Interviewer: What is the target, and where does the binder sit?

Designer: It is the protein component of ribonuclease P from Candidatus Woykebacteria. A 65-residue minibinder lies across strands, helices and loops where hydrophobic side chains mingle with lysines. Every structure and outcome here is computed, and no binding has been measured.

Interviewer: The target sequence is: MLPKQNRLNLAKFFPIFKKYAYAQKTPLFTLLWKTKVDYEYPRIGFVVSNKIGKAVVRNRIRRILREVVRESLGDLQPKLDLIIIANFKTGQANFEQLKTMYTPTLERICSKIKQ

The starting binder is: DDRPIDVTLTEEQMEDLLVLVADAEYEEGIDEPWSDFFYPYGYENGRFRLRLAGLAARIYREHLA

A model of the two together, with the target as the first chain:
Amino acid sequence: MLPKQNRLNLAKFFPIFKKYAYAQKTPLFTLLWKTKVDYEYPRIGFVVSNKIGKAVVRNRIRRILREVVRESLGDLQPKLDLIIIANFKTGQANFEQLKTMYTPTLERICSKIKQ
Amino acid sequence: DDRPIDVTLTEEQMEDLLVLVADAEYEEGIDEPWSDFFYPYGYENGRFRLRLAGLAARIYREHLA
């Protein structure tokens, strides 16, 4: 589980659509992000649809994605909101596949933010 | 049909819509900002009020309407 200060729920992300949330797509998930938000910590949310599978499968994917993100928390800047949207194919993924895809994707996002 | 539509969605429906739009965006090679698809104007007691346009309106009509 992420620390409470780093948790973003859907309701808090909702107004961010008005502020031009950006998307970075991959075969397994899409990252939506927004910077310069009114919160001093990076906040991360996870969206996993009922269509991905049974509750056991969905909870496993949430847990894996949280752990992948937890390893990166030290690299995330303040005032960043990030939502990870799991693709239907994520139900078949393991930790290594998700980490291997997430790490370069985060690097691309961080590079865009520093510009 | 991608004409704009005003909807009220539960949290579960909003999650489903986000996943469906993301998947469609990837499969169709769409590279437009999500601010062109989603126009939120309210949230209360787990219900989202928003206008959907373009891809989001189409996906809503195909899967959730």

What does A22W do in the binder's first helix?

Designer: It is strongly disfavored by the calculation. Ala22 only grazes target Thr30 and Ile85, and the mutant cannot be placed reliably. There is probably too little room for tryptophan.

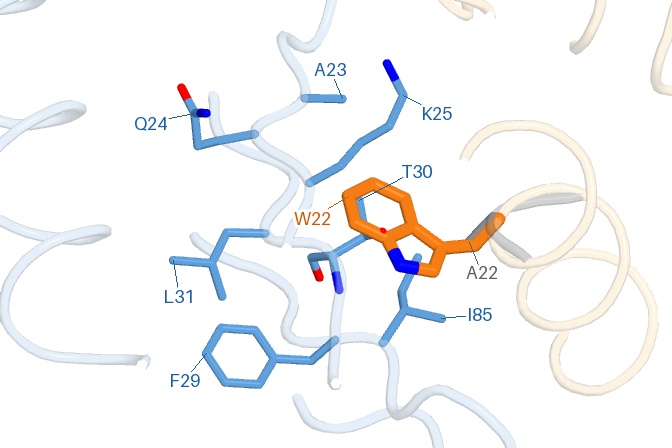
A22W overlaid on the earlier pose, with the old side chain gray, the new one orange, and target residues including Thr30 and Ile85 blue. These views use one predicted model apiece and draw its polar contacts as dashes; only those that persist from model to model count as bonds in the text.

Interviewer: What about L20R with F48N?

Designer: That mutant scores far below the start. Leu20, in the helix, rests against target Lys51 and Phe88, while Phe48, on the third strand, covers target Leu10, Ala11 and Phe14. No dependable pose remains. Arginine beside a lysine could be responsible, as could a polar asparagine on a hydrophobic patch.

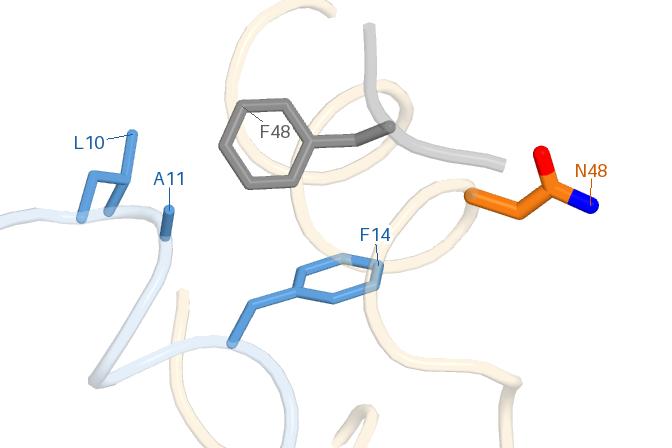
F48N overlaid on the earlier pose, beside target Leu10, Ala11 and Phe14.

Interviewer: And Y26I, further along the helix?

Designer: The modelled interface deteriorates. Tyr26 lies along target Lys25, Thr26 and Pro27, whereas isoleucine merely brushes Thr26, Asn87 and Lys89. Binder Asp23 also loses its hydrogen bond to target Asn87. A broad ring seems to cover this stretch better.

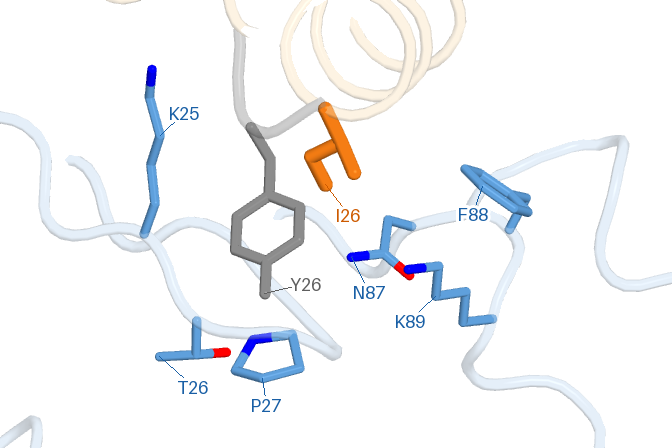
Y26I with target Lys25, Thr26, Pro27 and Asn87.

Interviewer: How do W34F and P40L fare together?

Designer: They underperform the start in silico. Trp34, in a binder loop, contacts target Phe17, Leu32 and Ile85, and Pro40, on the second strand, meets target Phe14, Phe17 and Lys18. The mutant's placement is uncertain, and the two effects cannot be separated.

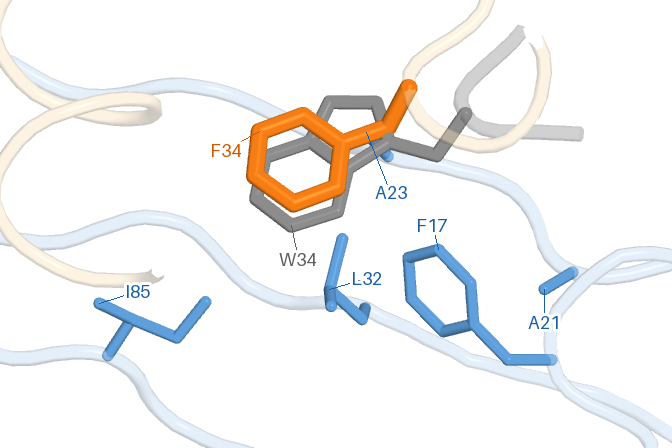
W34F among target Phe17, Leu32 and Ile85.

Interviewer: What happens with L20F and D36R?

Designer: The pair scores above the start and becomes the current lead. Phe20 touches target Lys51, where leucine touches Phe88 as well, and loop position 36 has no lasting target contact either way. These contacts do not explain the gain or show which change brings it.

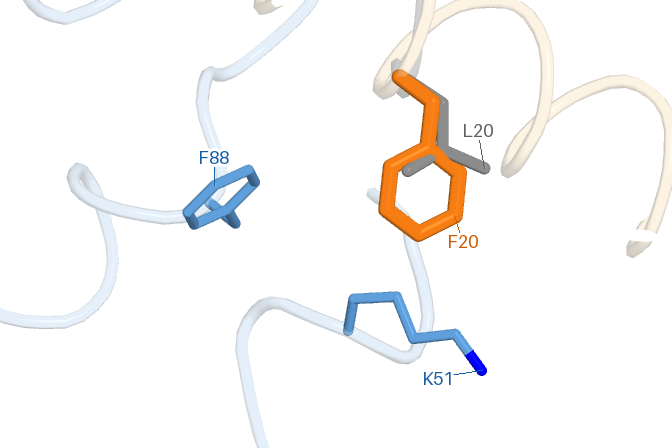
L20F beside target Lys51 and Phe88.

Interviewer: On that background, what of W34R with Y43A?

Designer: The calculation disfavors it. In the current lead, Trp34 reaches target Phe17, Ala23, Leu32 and Ile85, but arginine keeps only Phe17 and Leu32. On the second strand, Tyr43 meets target Ala11, while Ala43 meets Phe14. A charge on the hydrophobic patch may be costly, though either change could matter.

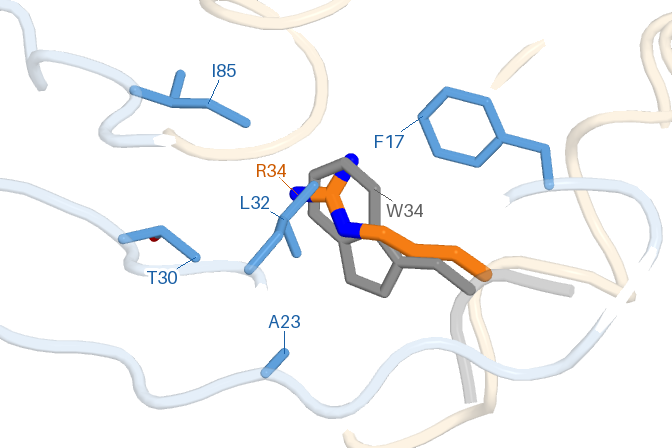
W34R with target Phe17, Ala23, Leu32 and Ile85.

Interviewer: And W34V alone?

Designer: It is predicted to destabilize the complex greatly. Of tryptophan's partners, valine retains only target Leu32, and binder Asp31 loses its salt bridge to target Lys25. Hydrophobicity apparently is not enough without the size to span the patch.

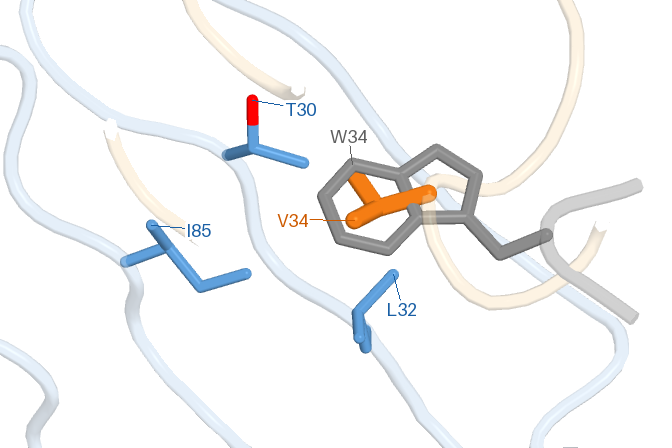
W34V near target Thr30, Leu32 and Ile85, with the old binder overlaid on the new pose.

Interviewer: What does D16T do in the helix?

Designer: It scores about level with the current lead and is not kept. Threonine preserves aspartate's hydrogen bond to target Ser49 and adds contact with Lys51, while binder Asp31's salt bridge disappears. Either small polar side chain seems adequate.

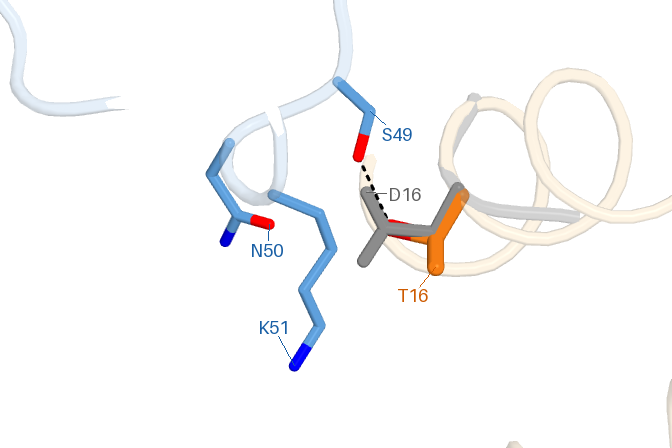
D16T beside target Ser49, Asn50 and Lys51.

Interviewer: How about R49D, on the third strand?

Designer: It underperforms severely in silico. Arg49 only skims target Phe14, yet the mutant has no trustworthy pose, so direct contacts do not explain this. Reversing the charge might disturb the binder's own fold.

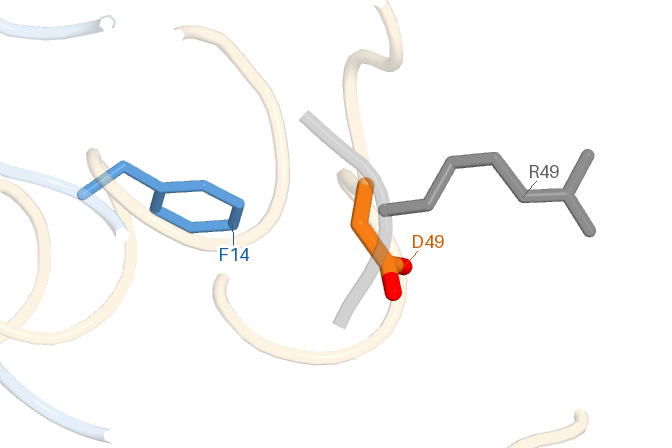
R49D overlaid on the earlier pose, near target Phe14.

Interviewer: What comes of A22F with W34Y?

Designer: The modelled interface deteriorates sharply. Phe22 presses on target Thr30, which alanine only grazes, but Tyr34 holds just Leu32 of tryptophan's patch. Binder Val19 gains target Asn87, while binder Leu18 and Tyr26 lose target Phe13 and Lys25, respectively. Bulk at 22 may shift the helix, although the loop change could also contribute.

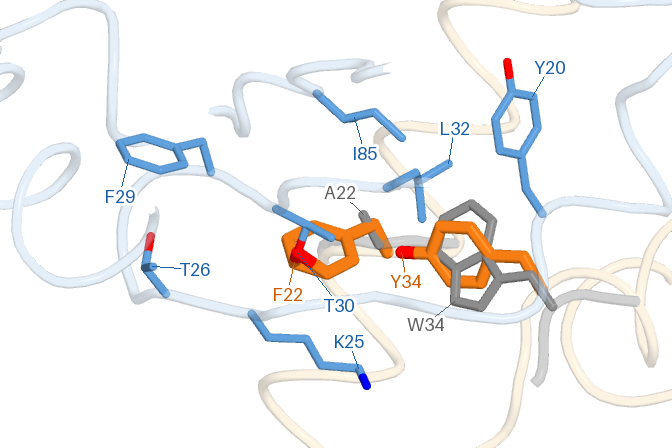
W34Y and A22F with target Lys25, Thr30, Leu32 and Ile85.

Interviewer: And E25W, in the helix?

Designer: This is favored by the calculation and joins the current lead. Glu25 leans only on target Lys25, whereas tryptophan spreads over Ala23, Lys25 and Thr30 and makes a backbone hydrogen bond to Lys25. Binder Val19 also gains target Val47. The added coverage seems to outweigh losing binder Asp31's salt bridge and the contacts of binder Glu11 and Leu18 with target Leu10 and Phe13.

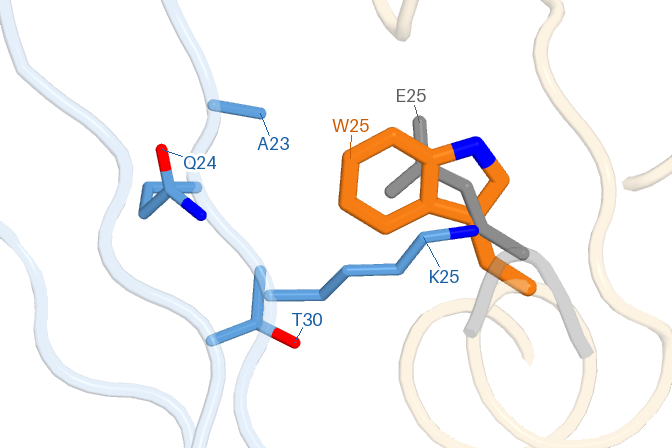
E25W with target Ala23, Gln24, Lys25 and Thr30.

Interviewer: What about E15W with F48Q?

Designer: It scores far below the current lead. Glu15, in the helix, sits against target Val47, and Phe48 against target Leu10, Ala11 and Phe14. The mutant finds no convincing placement. Crowding at 15 and lost hydrophobic contact at 48 are both plausible causes.

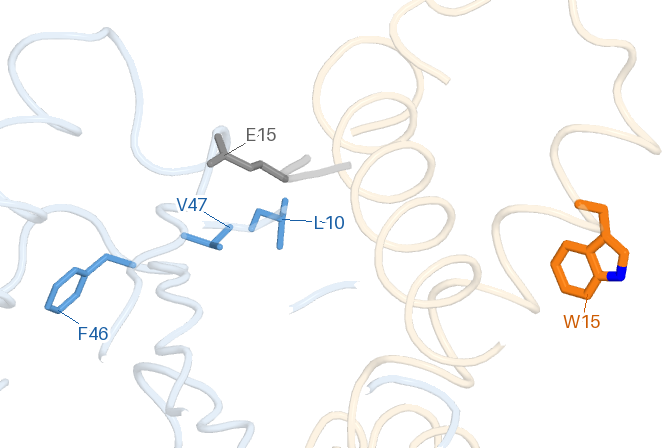
E15W overlaid on the earlier pose, near target Leu10, Phe46 and Val47.

Interviewer: And D23Q with F48S?

Designer: The pair is predicted to be strongly destabilizing. Asp23, in the helix, now only brushes target Asn87, while serine removes the ring that covers the Leu10 patch. Again the pose is unresolved. Polar replacements at 48 share this result, suggesting that phenylalanine matters, but each comes with another change.

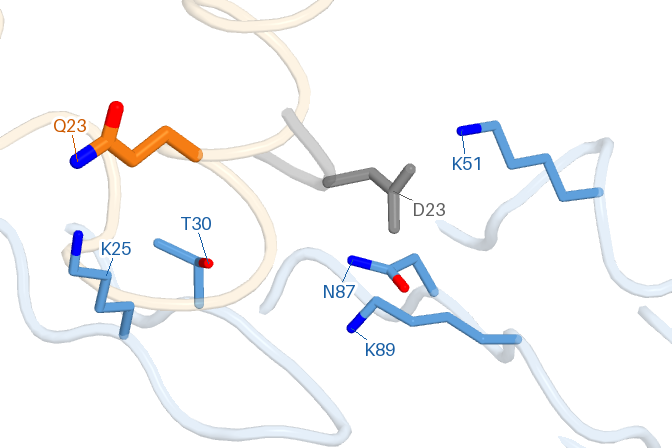
D23Q overlaid on the earlier pose, near target Asn87 and Lys89.

Interviewer: How do I30S and P40Y fare?

Designer: The modelled interface improves, and both enter the current lead. Ser30, in the loop, keeps isoleucine's backbone hydrogen bond to target Lys25. Tyr40 retains target Phe14 and trades Phe17 and Lys18 for Pro15. Binder Leu18 and Phe38 gain target Phe14, and binder Asp16 gains target Lys51, while binder Leu18, Val19 and Ala22 lose target Phe17, Val47 and Ile85, respectively. Closer packing around Phe14 may help, but neither change can be credited alone.

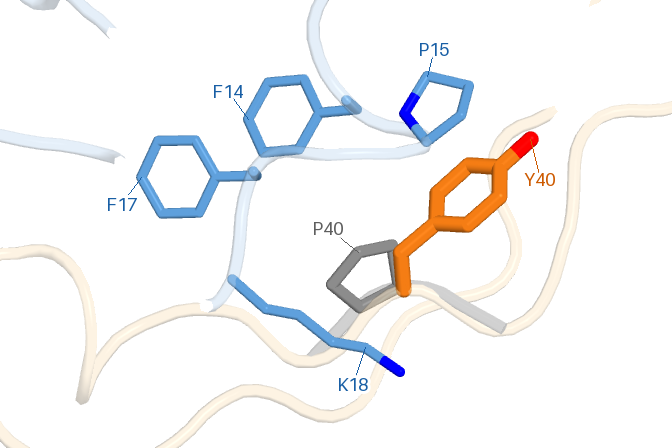
P40Y with target Phe14, Pro15, Phe17 and Lys18.

Interviewer: What does W34F do by itself?

Designer: It underperforms the current lead in silico. Trp34 here touches target Ala23, Leu32 and Ile85, and phenylalanine exchanges Ile85 for Phe17. Binder Ala22, Ser35 and Leu50 pick up target Ile85, Phe17 and Phe14, respectively, without making up the difference. The larger ring system appears to fit better.

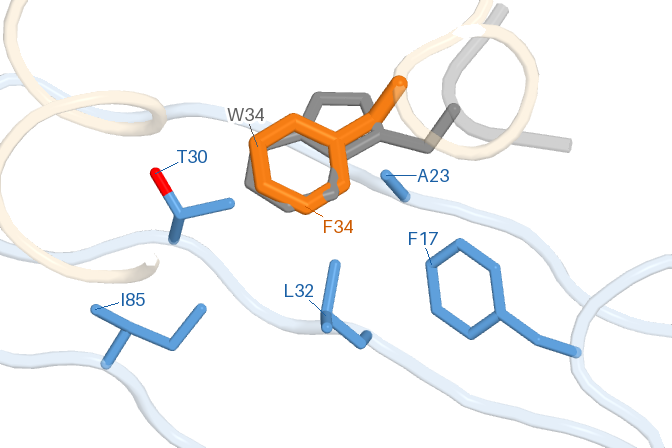
W34F beside target Phe17, Ala23, Leu32 and Ile85.

Interviewer: And E15D with G29A?

Designer: The calculation heavily disfavors them. Position 15 still contacts target Val47, and loop position 29 still skims target Lys25, so the contacts offer no explanation. Glutamate's reach or glycine's backbone freedom might matter.

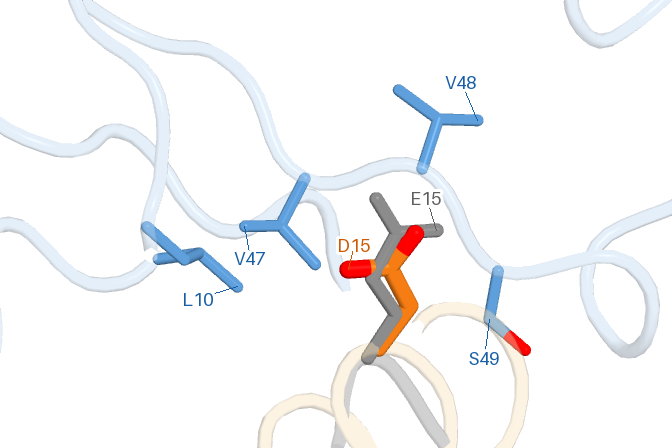
E15D near target Leu10, Val47 and Ser49.

Interviewer: What about W34F with F38I?

Designer: This mutant scores below the current lead. Phe34 keeps target Ala23 and Leu32 but loses Ile85, which binder Ala22 picks up. On the second strand, Phe38 nestles against target Phe14 and Phe17, whereas isoleucine makes no persistent contact. Both changes plausibly thin the hydrophobic cover.

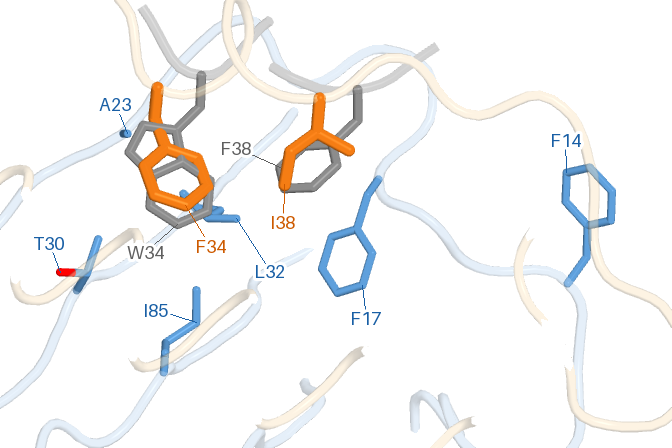
W34F and F38I with target Phe14, Phe17, Leu32 and Ile85.

Interviewer: Which design is best overall?

Designer: The one carrying L20F, E25W, I30S, D36R and P40Y. It scores far above the start, and its interface is predicted with confidence.

Its sequence is: DDRPIDVTLTEEQMEDLLVFVADAWYEEGSDEPWSRFFYYYGYENGRFRLRLAGLAARIYREHLA

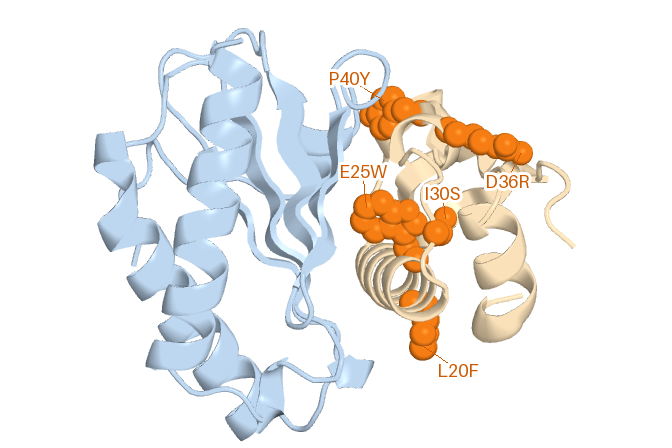
The whole final complex, with the target pale blue, the binder pale orange and side chains that differ from the start as orange spheres.

Interviewer: What does this target want from a binder?

Designer: The predictions favor broad aromatic side chains. Single changes support Trp25 over target Ala23, Lys25 and Thr30, Tyr26 along target Lys25 to Pro27, and Trp34 on target Ala23, Leu32 and Ile85. With support only from paired changes, binder Phe38, Tyr40 and Phe48 cover the target's patch from Leu10 to Phe17, and Phe20 meets target Lys51 and Phe88.

Polar binder residues complete the modelled interface: Glu12 and Asp16 hydrogen-bond to target Asn50 and Ser49, and Glu27 forms a salt bridge with target Lys89.

On the binder, the predictions favor keeping Ala22 small and, less certainly, retaining Glu15 and Gly29. They argue against shrinking Trp34, replacing Tyr26 with isoleucine, reversing the charge of Arg49 and, probably, making position 48 polar.